Mutations in a nanobody designed against an FHA domain-containing protein

The starting design was a 124-residue nanobody (VHH), modelled against strands and adjoining loops of an FHA domain-containing protein from a Gammaproteobacteria bacterium. All structures and effects on binding described here were computed, not measured.

Target sequence: MAKLILTHDGVNLRDYPLDKDRVSLGRKPENEIQLDDAAVSSTHVVFDRVESSYLEDHYDYYIEDMNSTNGTMVNAIGVDRQLLKHGDVVQVGKHKFLFDSGTGELAETAIYLPDND

Starting nanobody: EVQLVESGGGLVRAGGSLRLSCAASLRTSGLRIYAMGWFRQDPGKEREFVAAIFWSDGGASYPDSVKGRFTISKDNARNAVYLQMNNLKPEDTAVYYCAVFAQNIATSDIYIYWGQGTQVTVSS

The two are predicted to dock like this:
Amino acid sequence: MAKLILTHDGVNLRDYPLDKDRVSLGRKPENEIQLDDAAVSSTHVVFDRVESSYLEDHYDYYIEDMNSTNGTMVNAIGVDRQLLKHGDVVQVGKHKFLFDSGTGELAETAIYLPDND
Amino acid sequence: EVQLVESGGGLVRAGGSLRLSCAASLRTSGLRIYAMGWFRQDPGKEREFVAAIFWSDGGASYPDSVKGRFTISKDNARNAVYLQMNNLKPEDTAVYYCAVFAQNIATSDIYIYWGQGTQVTVSS
């Protein structure tokens, strides 16, 4: 099961499962992931899981910025909509998350990803 | 200014229990508690995460090494956390540090402040 891992200064503090076809993240309580962060928009990003075109019963996970005021970063690069890869670092406001696809080891390195795209 | 006052350490036999306490004083009006927790460190080793509790929803997090034995709780009115440590083992011997993750309300920046540490010694 894929998840986001809230991190701060190298400390993994909390897991957020991506267990729905769409998981929203933002400042308002209506989001599945609510962040108490003034730099975060009401609905800042969504995470879409889509059945993989390569493997039956596997999901691809996309992050999409919902026209947020301050933008969304993946590996320190601003994004609009992007396929997430195991070990990607997502930043929304002052919050950083490690994407765990559930199929890899984070300790193996975040830079090794299968070349499926 | 952030100050942390820790207590509750000491010497206990294996299988015993201890309760650690930590209270945070946030003198700067622009900071609030985001989370508080406990870390531990043996001499010559890196500091190890033990437990954290989030102020917003009371969610607690533990590594596998202490799950089922340690319980973190909070007291919002006192800005305090408590670590109940049960079934202690010699490998739990360490200096235990309280930590507060304090958030600037205006900028949302998060800062970590550390206590001075309290020794826990578990004899076999």
């Amino acid at each position: 099961m894929a998840k986001l891992i809230l991190t701060h200064d190298g400390v993994n503090l909390r897991d957020y499962p991506l267990d729905k076809d769409r998981v929203s993240l933002g400042r308002k309580p209506e989001n599945e992931i609510q962040l108490d962060d003034a730099a975060v928009s009401s609905t800042h990003v969504v995470f879409d899981r889509v059945e993989s075109s390569y493997l039956e019963d596997h999901y691809d996970y996309y992050i999409e910025d919902m026209n947020s005021t301050n933008g969304t970063m993946v590996n320190a690069i601003g994004v609009d909509r992007q396929l997430l890869k195991h070990g990607d670092v997502v930043q929304v406001g002052k919050h950083k998350f490690l994407f765990d696809s559930g199929t890899g080891e984070l300790a193996e390195t975040a830079i090794y990803l299968p070349d499926n795209d | 200014e952030v100050q942390l006052v820790e207590s509750g350490g000491g010497l206990v036999r294996a299988g015993g229990s201890l309760r650690l306490s930590c209270a945070a004083s946030l003198r700067t009006s622009g900071l609030r508690i985001y989370a508080m927790g406990w870390f531990r460190q043996d001499p010559g080793k890196e500091r190890e995460f033990v437990a954290a509790i989030f102020w917003s929803d009371g969610g607690a997090s533990y590594p596998d090494s202490v799950k089922g034995r340690f319980t973190i709780s909070k007291d919002n009115a006192r800005n305090a956390v408590y670590l109940q440590m049960n079934n202690l083992k010699p490998e739990d011997t360490a200096v235990y540090y309280c930590a507060v993750f304090a958030q600037n309300i205006a900028t949302s920046d998060i800062y970590i402040y550390w206590g001075q540490g309290t020794q826990v010694t578990v004899s076999s």

Residues were numbered sequentially along each chain, without an antibody numbering scheme. On the target's strands, binder F54 lay against L6, L13 and R14, binder F39 met V11, and binder Y34 met H95. The CDR3 residues F101, I110 and I112 gathered around target H8. Salt bridges joined binder R32, D57 and D109 to target D36, R14 and K94, respectively. Each variant was made from the current lead, initially this design.

(1) The first variant combined F54W in CDR2 with S108R in CDR3. F54 had rested on target L6, L13 and R14, while S108 had touched target K94 and hydrogen-bonded to D37 and the backbone of A38. Predicted affinity fell, and the starting design was kept. The complex could not be modelled reliably. Both replacements were larger and may have crowded the interface, but their effects were not separated.

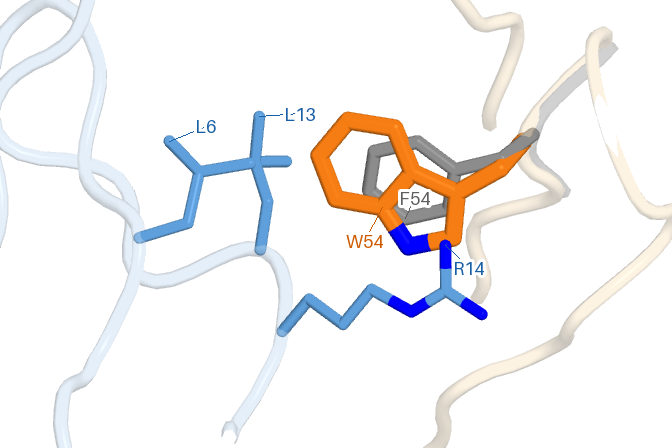
F54W laid onto the earlier pose beside target L6, L13 and R14, with the old side chain gray, the new one orange and target residues blue. Each close-up shows one of several predicted models, with close polar atoms joined by dashes; the text goes by what most predictions agree on, which may be fewer bonds.

(2) S61G removed a CDR2 hydroxyl that had hydrogen-bonded to the backbone of target L13. The mutation was predicted to impair binding and was dropped. No dependable pose emerged, so the loss of that bond and the added flexibility of glycine remained only possible causes.

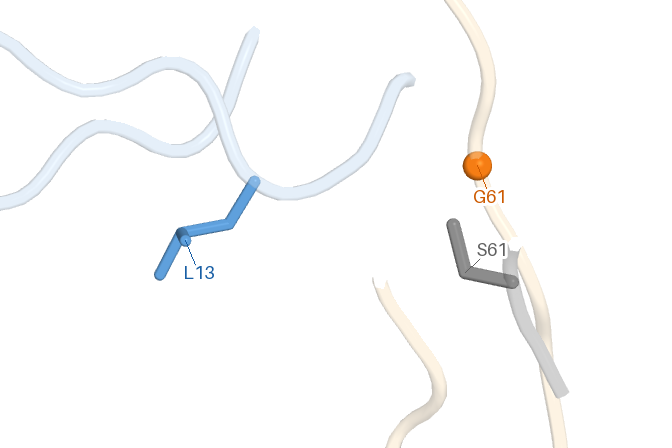
Binder S61G beside target L13.

(3) I105T and D109E were made together in CDR3, where I105 had grazed target A38 and D109 had paired with target K94. Predicted affinity declined, leaving the current lead unchanged. The variant's placement was uncertain. Glutamate kept the charge but may have been too long for the salt bridge, or threonine may have altered the loop.

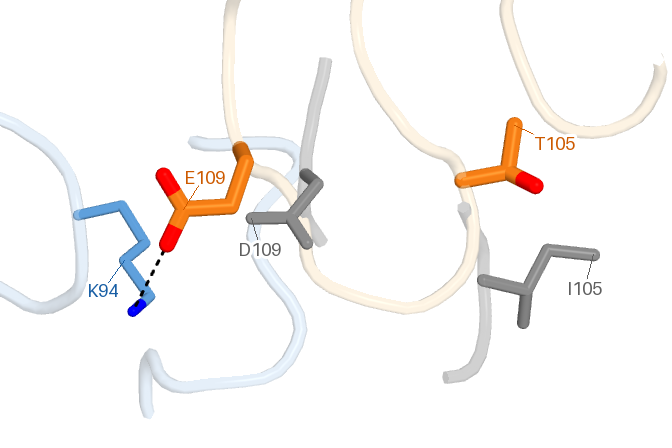
Binder D109E and I105T, shown with target K94.

(4) S56I changed a CDR2 residue with no persistent target contact, and Q103L replaced a CDR3 residue that had hydrogen-bonded to the backbone of target D36. Predicted affinity rose sharply, and this variant became the current lead. I56 now lay against target Q34 and D36, while binder L103 and Y34 also packed against D36. Even polar residues offer carbon surface, and covering it probably outweighed the lost hydrogen bond, although neither mutation could be credited alone.

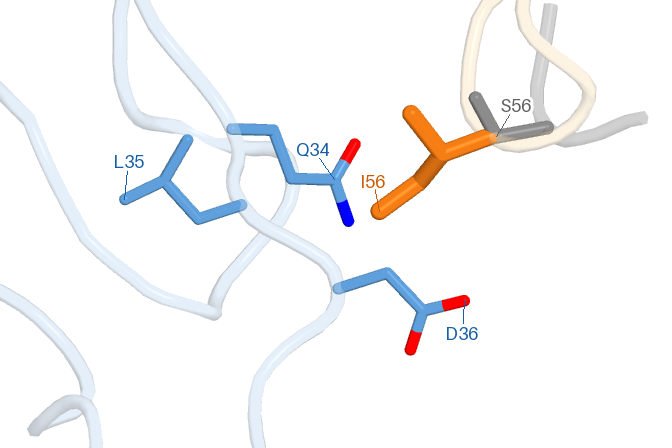
Binder S56I beside target Q34, L35 and D36.

(5) I110G removed a CDR3 side chain that had leaned on target H8, at a position whose backbone also hydrogen-bonded to that histidine. A large fall in predicted affinity followed, and I110 was retained. The nanobody could not be placed with confidence. Glycine presumably gave up the packing and loosened the backbone that made the bond.

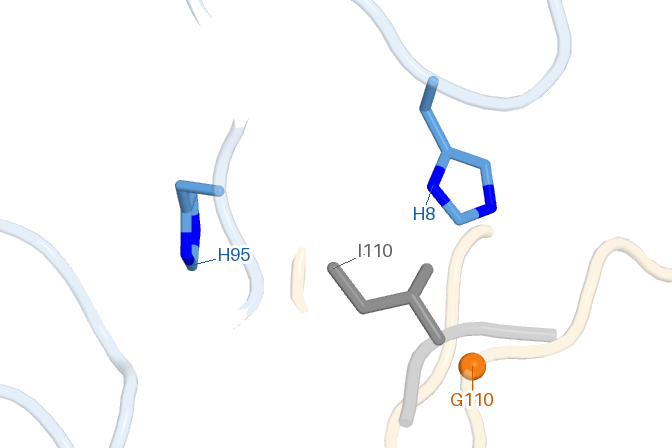
Binder I110G laid onto the earlier pose, with target H8 and H95.

(6) D57Y in CDR2 was paired with L103A in CDR3. D57 had formed the salt bridge to target R14, and L103 had covered target D36. Together they were predicted to impair binding severely, and neither was kept. Modelling gave no trustworthy arrangement, but removing a negative charge and trimming a packing side chain could each have contributed.

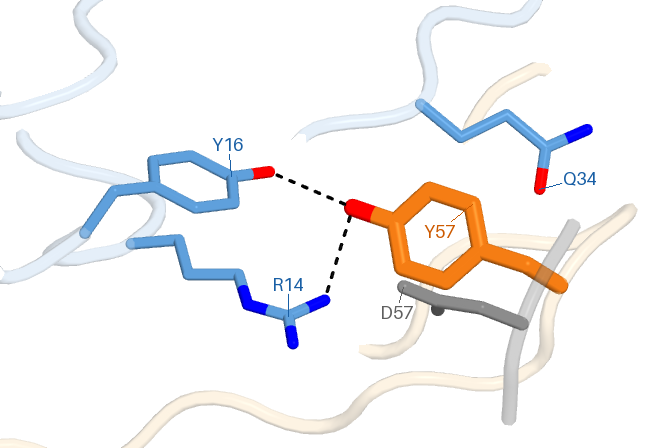
Binder D57Y near target R14, Y16 and Q34.

(7) I110T put a smaller, polar side chain in place of the isoleucine on target H8. Predicted affinity fell steeply, so the current lead stood. T110 still touched H8 but lacked the backbone hydrogen bond, and binder Y34 lost its contacts with target D36 and H95. Taken with I110G, this suggested that a bulky nonpolar residue here helped to seat neighbouring parts of the interface.

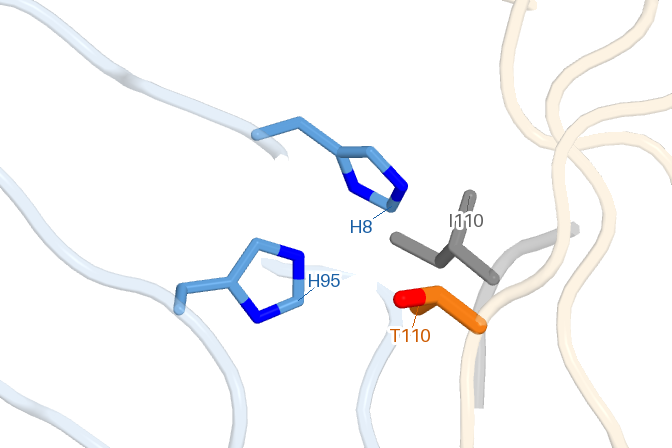
Binder I110T beside target H8 and H95.

(8) The next variant carried I56N and I105T. I56 had packed against target Q34 and D36, whereas I105 had only brushed target A38. The pair was rejected after a large drop in predicted affinity. N56 made only glancing contact with Q34 and D36, and T105 had no stable partner. Lost packing at position 56 was a plausible cause, although I105T may have shared responsibility.

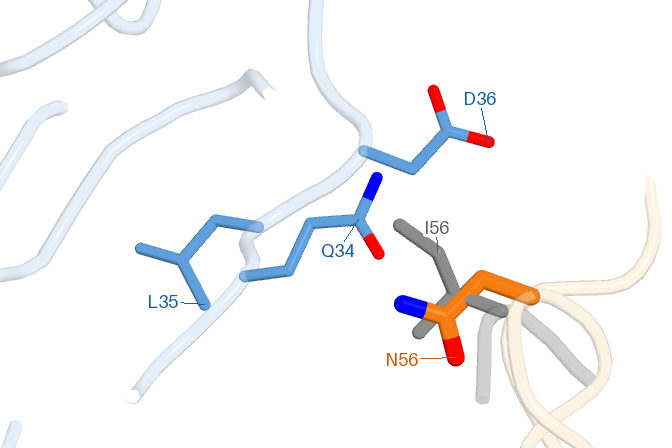
Binder I56N beside target Q34, L35 and D36.

(9) Y111D replaced a CDR3 tyrosine that had made no lasting contact with the target. It was predicted to improve binding and was carried into the current lead. D111 likewise had no steady partner, but new packing appeared between binder R32 and target D36, binder Y34 and target L6, and binder L103 and target D37. Meanwhile, Y34 left D36, and binder S108 lost its bond to the backbone of target A38. No direct contact explained the gain, which may have come from a change in how CDR3 settled.

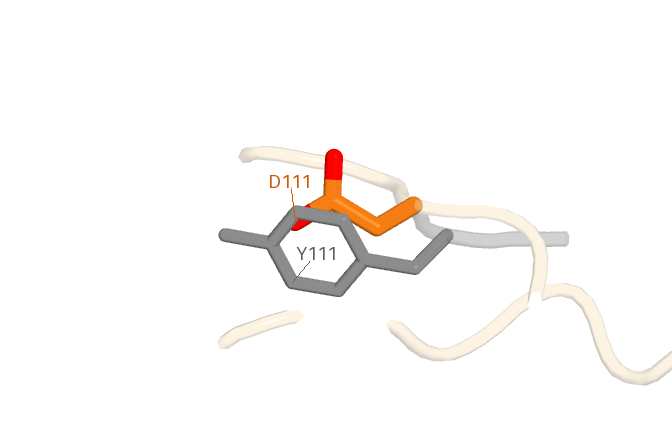
Binder Y111D, with no target residue close enough to be drawn.

(10) I105T was combined with I110L. By this stage I105 had no regular target contact, while I110 still packed against target H8 and bonded to it through the backbone. Predicted affinity fell markedly, and the variant was set aside. L110 preserved both interactions and T105 remained unengaged, so the contacts did not account for the result. Every variant containing I105T had fared worse, hinting at a role for I105 in loop shape, but that mutation was never tested alone.

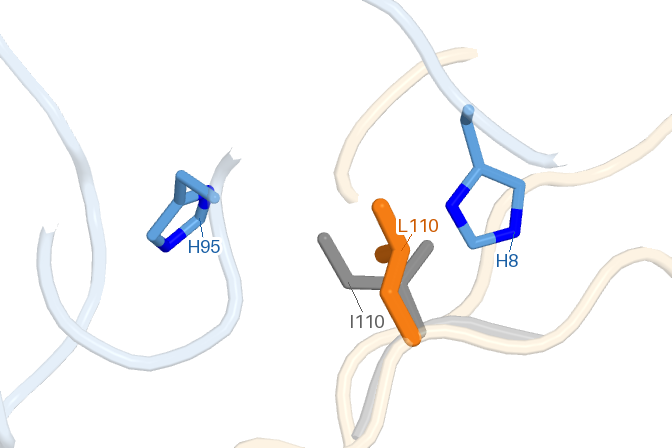
Binder I110L beside target H8 and H95.

(11) Y34L in CDR1 was combined with I110L. Y34 had touched target L6 and H95 and hydrogen-bonded to the latter, while I110 had sat on target H8. Predicted affinity rose, and both mutations entered the current lead. In a shifted pose, L34 only skimmed target D36 and H95, whereas L110 packed against target K94 and H95 and kept the backbone bond to H8. Binder I112 reached target V11, and binder D111 came near the like-charged target D9. Binder F49 lost contact with target V11 and L13, and binder S61 lost its bond to L13. Given variant 10, the value of L110 appeared to depend on its surroundings; the smaller residue at position 34 may have let it approach H95.

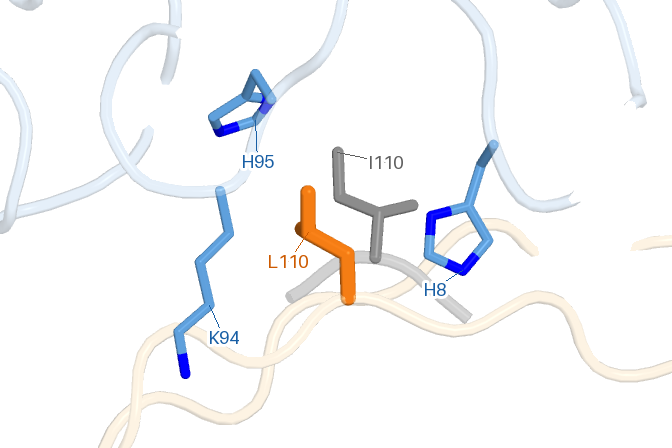
Binder I110L with target H8, K94 and H95, the old binder laid onto the new pose.

(12) F54Y added a hydroxyl to the ring lying on target L6, L13 and R14, and I112V shortened a side chain touching target H8 and V11. These mutations were predicted to impair binding greatly and were discarded. Y54 no longer reached L13, and V112 made only faint contact with target H8 and D9. Binder L110 gained packing on H8 but lost its backbone bond there and its contact with target H95. Either added polarity beside the target's leucines or reduced bulk beside H8 could have disturbed a close fit.

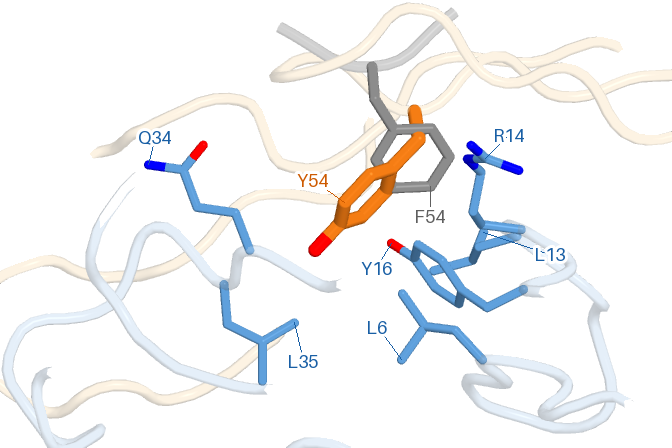
Binder F54Y among target L6, L13, R14, Y16, Q34 and L35.

(13) L103R and I112T placed polar residues at two CDR3 positions. L103 had rested against target D37, and I112 against target H8 and V11. Predicted affinity fell far below that of the current lead, which was retained. The pose shifted, with R103 forming a salt bridge to D37 and a hydrogen bond to target H95, while T112 scarcely reached H8. Binder L110 moved from target K94 onto H8, binder F101 left H8, and binder R32 lost its bond to the backbone of target D36. The new polar interactions apparently did not compensate for the disrupted packing.

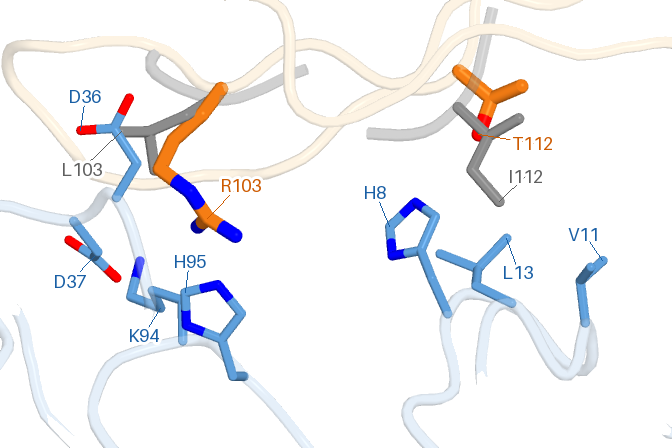
Binder L103R and I112T with target H8, V11, L13, D36, D37, K94 and H95.

(14) D57T exchanged the aspartate paired with target R14 for a neutral residue. On its own, it was predicted to impair binding strongly, and D57 stayed. Although the resulting pose was unreliable, the outcome agreed with variant 6 and pointed to a need for negative charge opposite R14.

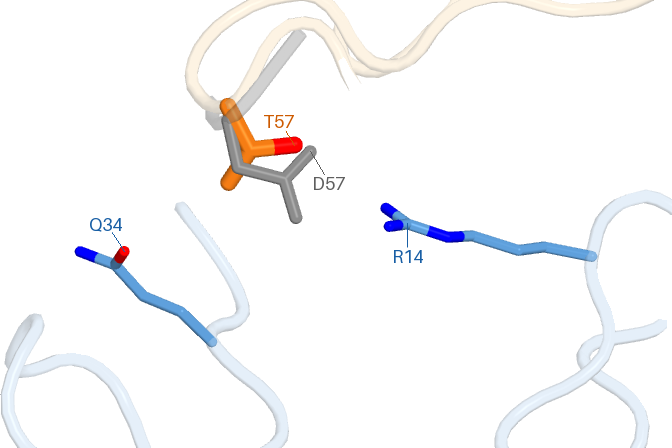
Binder D57T laid onto the earlier pose, with target R14 and Q34.

(15) I56N was combined with the reversion L110I. I56 had covered target Q34 and D36, while L110 had contacted target K94 and H95 and bonded through its backbone to H8. Predicted affinity dropped substantially, and neither mutation was adopted. N56 hydrogen-bonded to the backbone of Q34 in place of the earlier packing, and I110 touched H8, K94 and H95 without the backbone bond. Binder F49 and S61 regained target L13, but binder T107 lost a backbone bond to K94 and binder I112 left target V11. As in variant 8, asparagine seemed a poor substitute at position 56, though its effect was again not isolated.

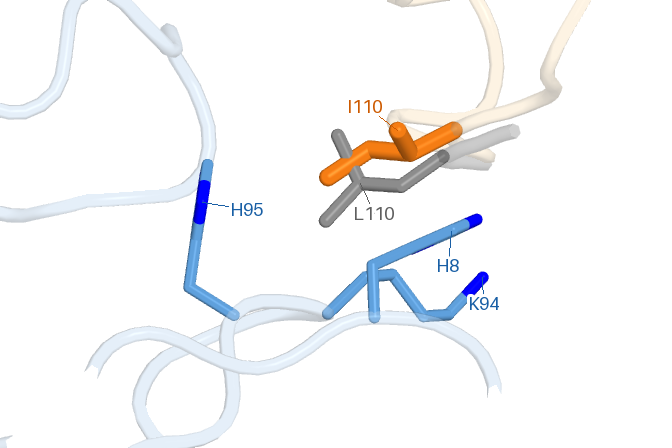
Binder L110I beside target H8, K94 and H95.

The best design overall was variant 11, which carried Y34L, S56I, Q103L, I110L and Y111D. Its predicted affinity was far above that of the starting design, and its interface was modelled with confidence.

Final nanobody: EVQLVESGGGLVRAGGSLRLSCAASLRTSGLRILAMGWFRQDPGKEREFVAAIFWIDGGASYPDSVKGRFTISKDNARNAVYLQMNNLKPEDTAVYYCAVFALNIATSDLDIYWGQGTQVTVSS

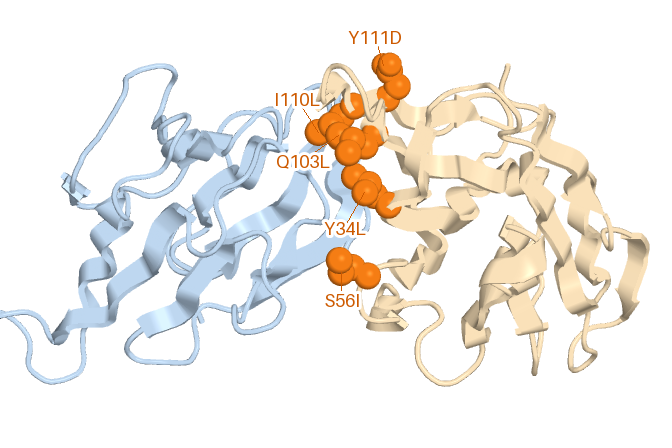
The final complex, with the target pale blue, the binder pale orange and side chains that differ from the start shown as orange spheres.

Overall, the predictions favored close nonpolar packing flanked by matched charges. The packing came from binder F54 on target L6, L13 and R14, binder F101 on H8 and L13, and binder I112 on H8 and V11. Aliphatic residues at binder positions 56 and 103, introduced together, suited target Q34, D36 and D37 despite the polarity of that patch. Position 110 did best with a bulky aliphatic side chain and a backbone bond to target H8, with leucine preferred when paired with binder L34. Aspartate was favored over tyrosine at position 111, probably indirectly.

Among the charge pairs, binder D57 opposite target R14 had the clearest support, while binder R32 and D109 kept their bridges to target D36 and K94. The predictions argued against neutralizing position 57, placing glycine or threonine at 110 and, in the starting pose, placing glycine at 61. With less certainty, because the mutations came in pairs, they also disfavored enlarging F54, S108 or D109, shrinking L103 or I112, and introducing polar residues at 56, 103 or 105, even where a new hydrogen bond or salt bridge formed.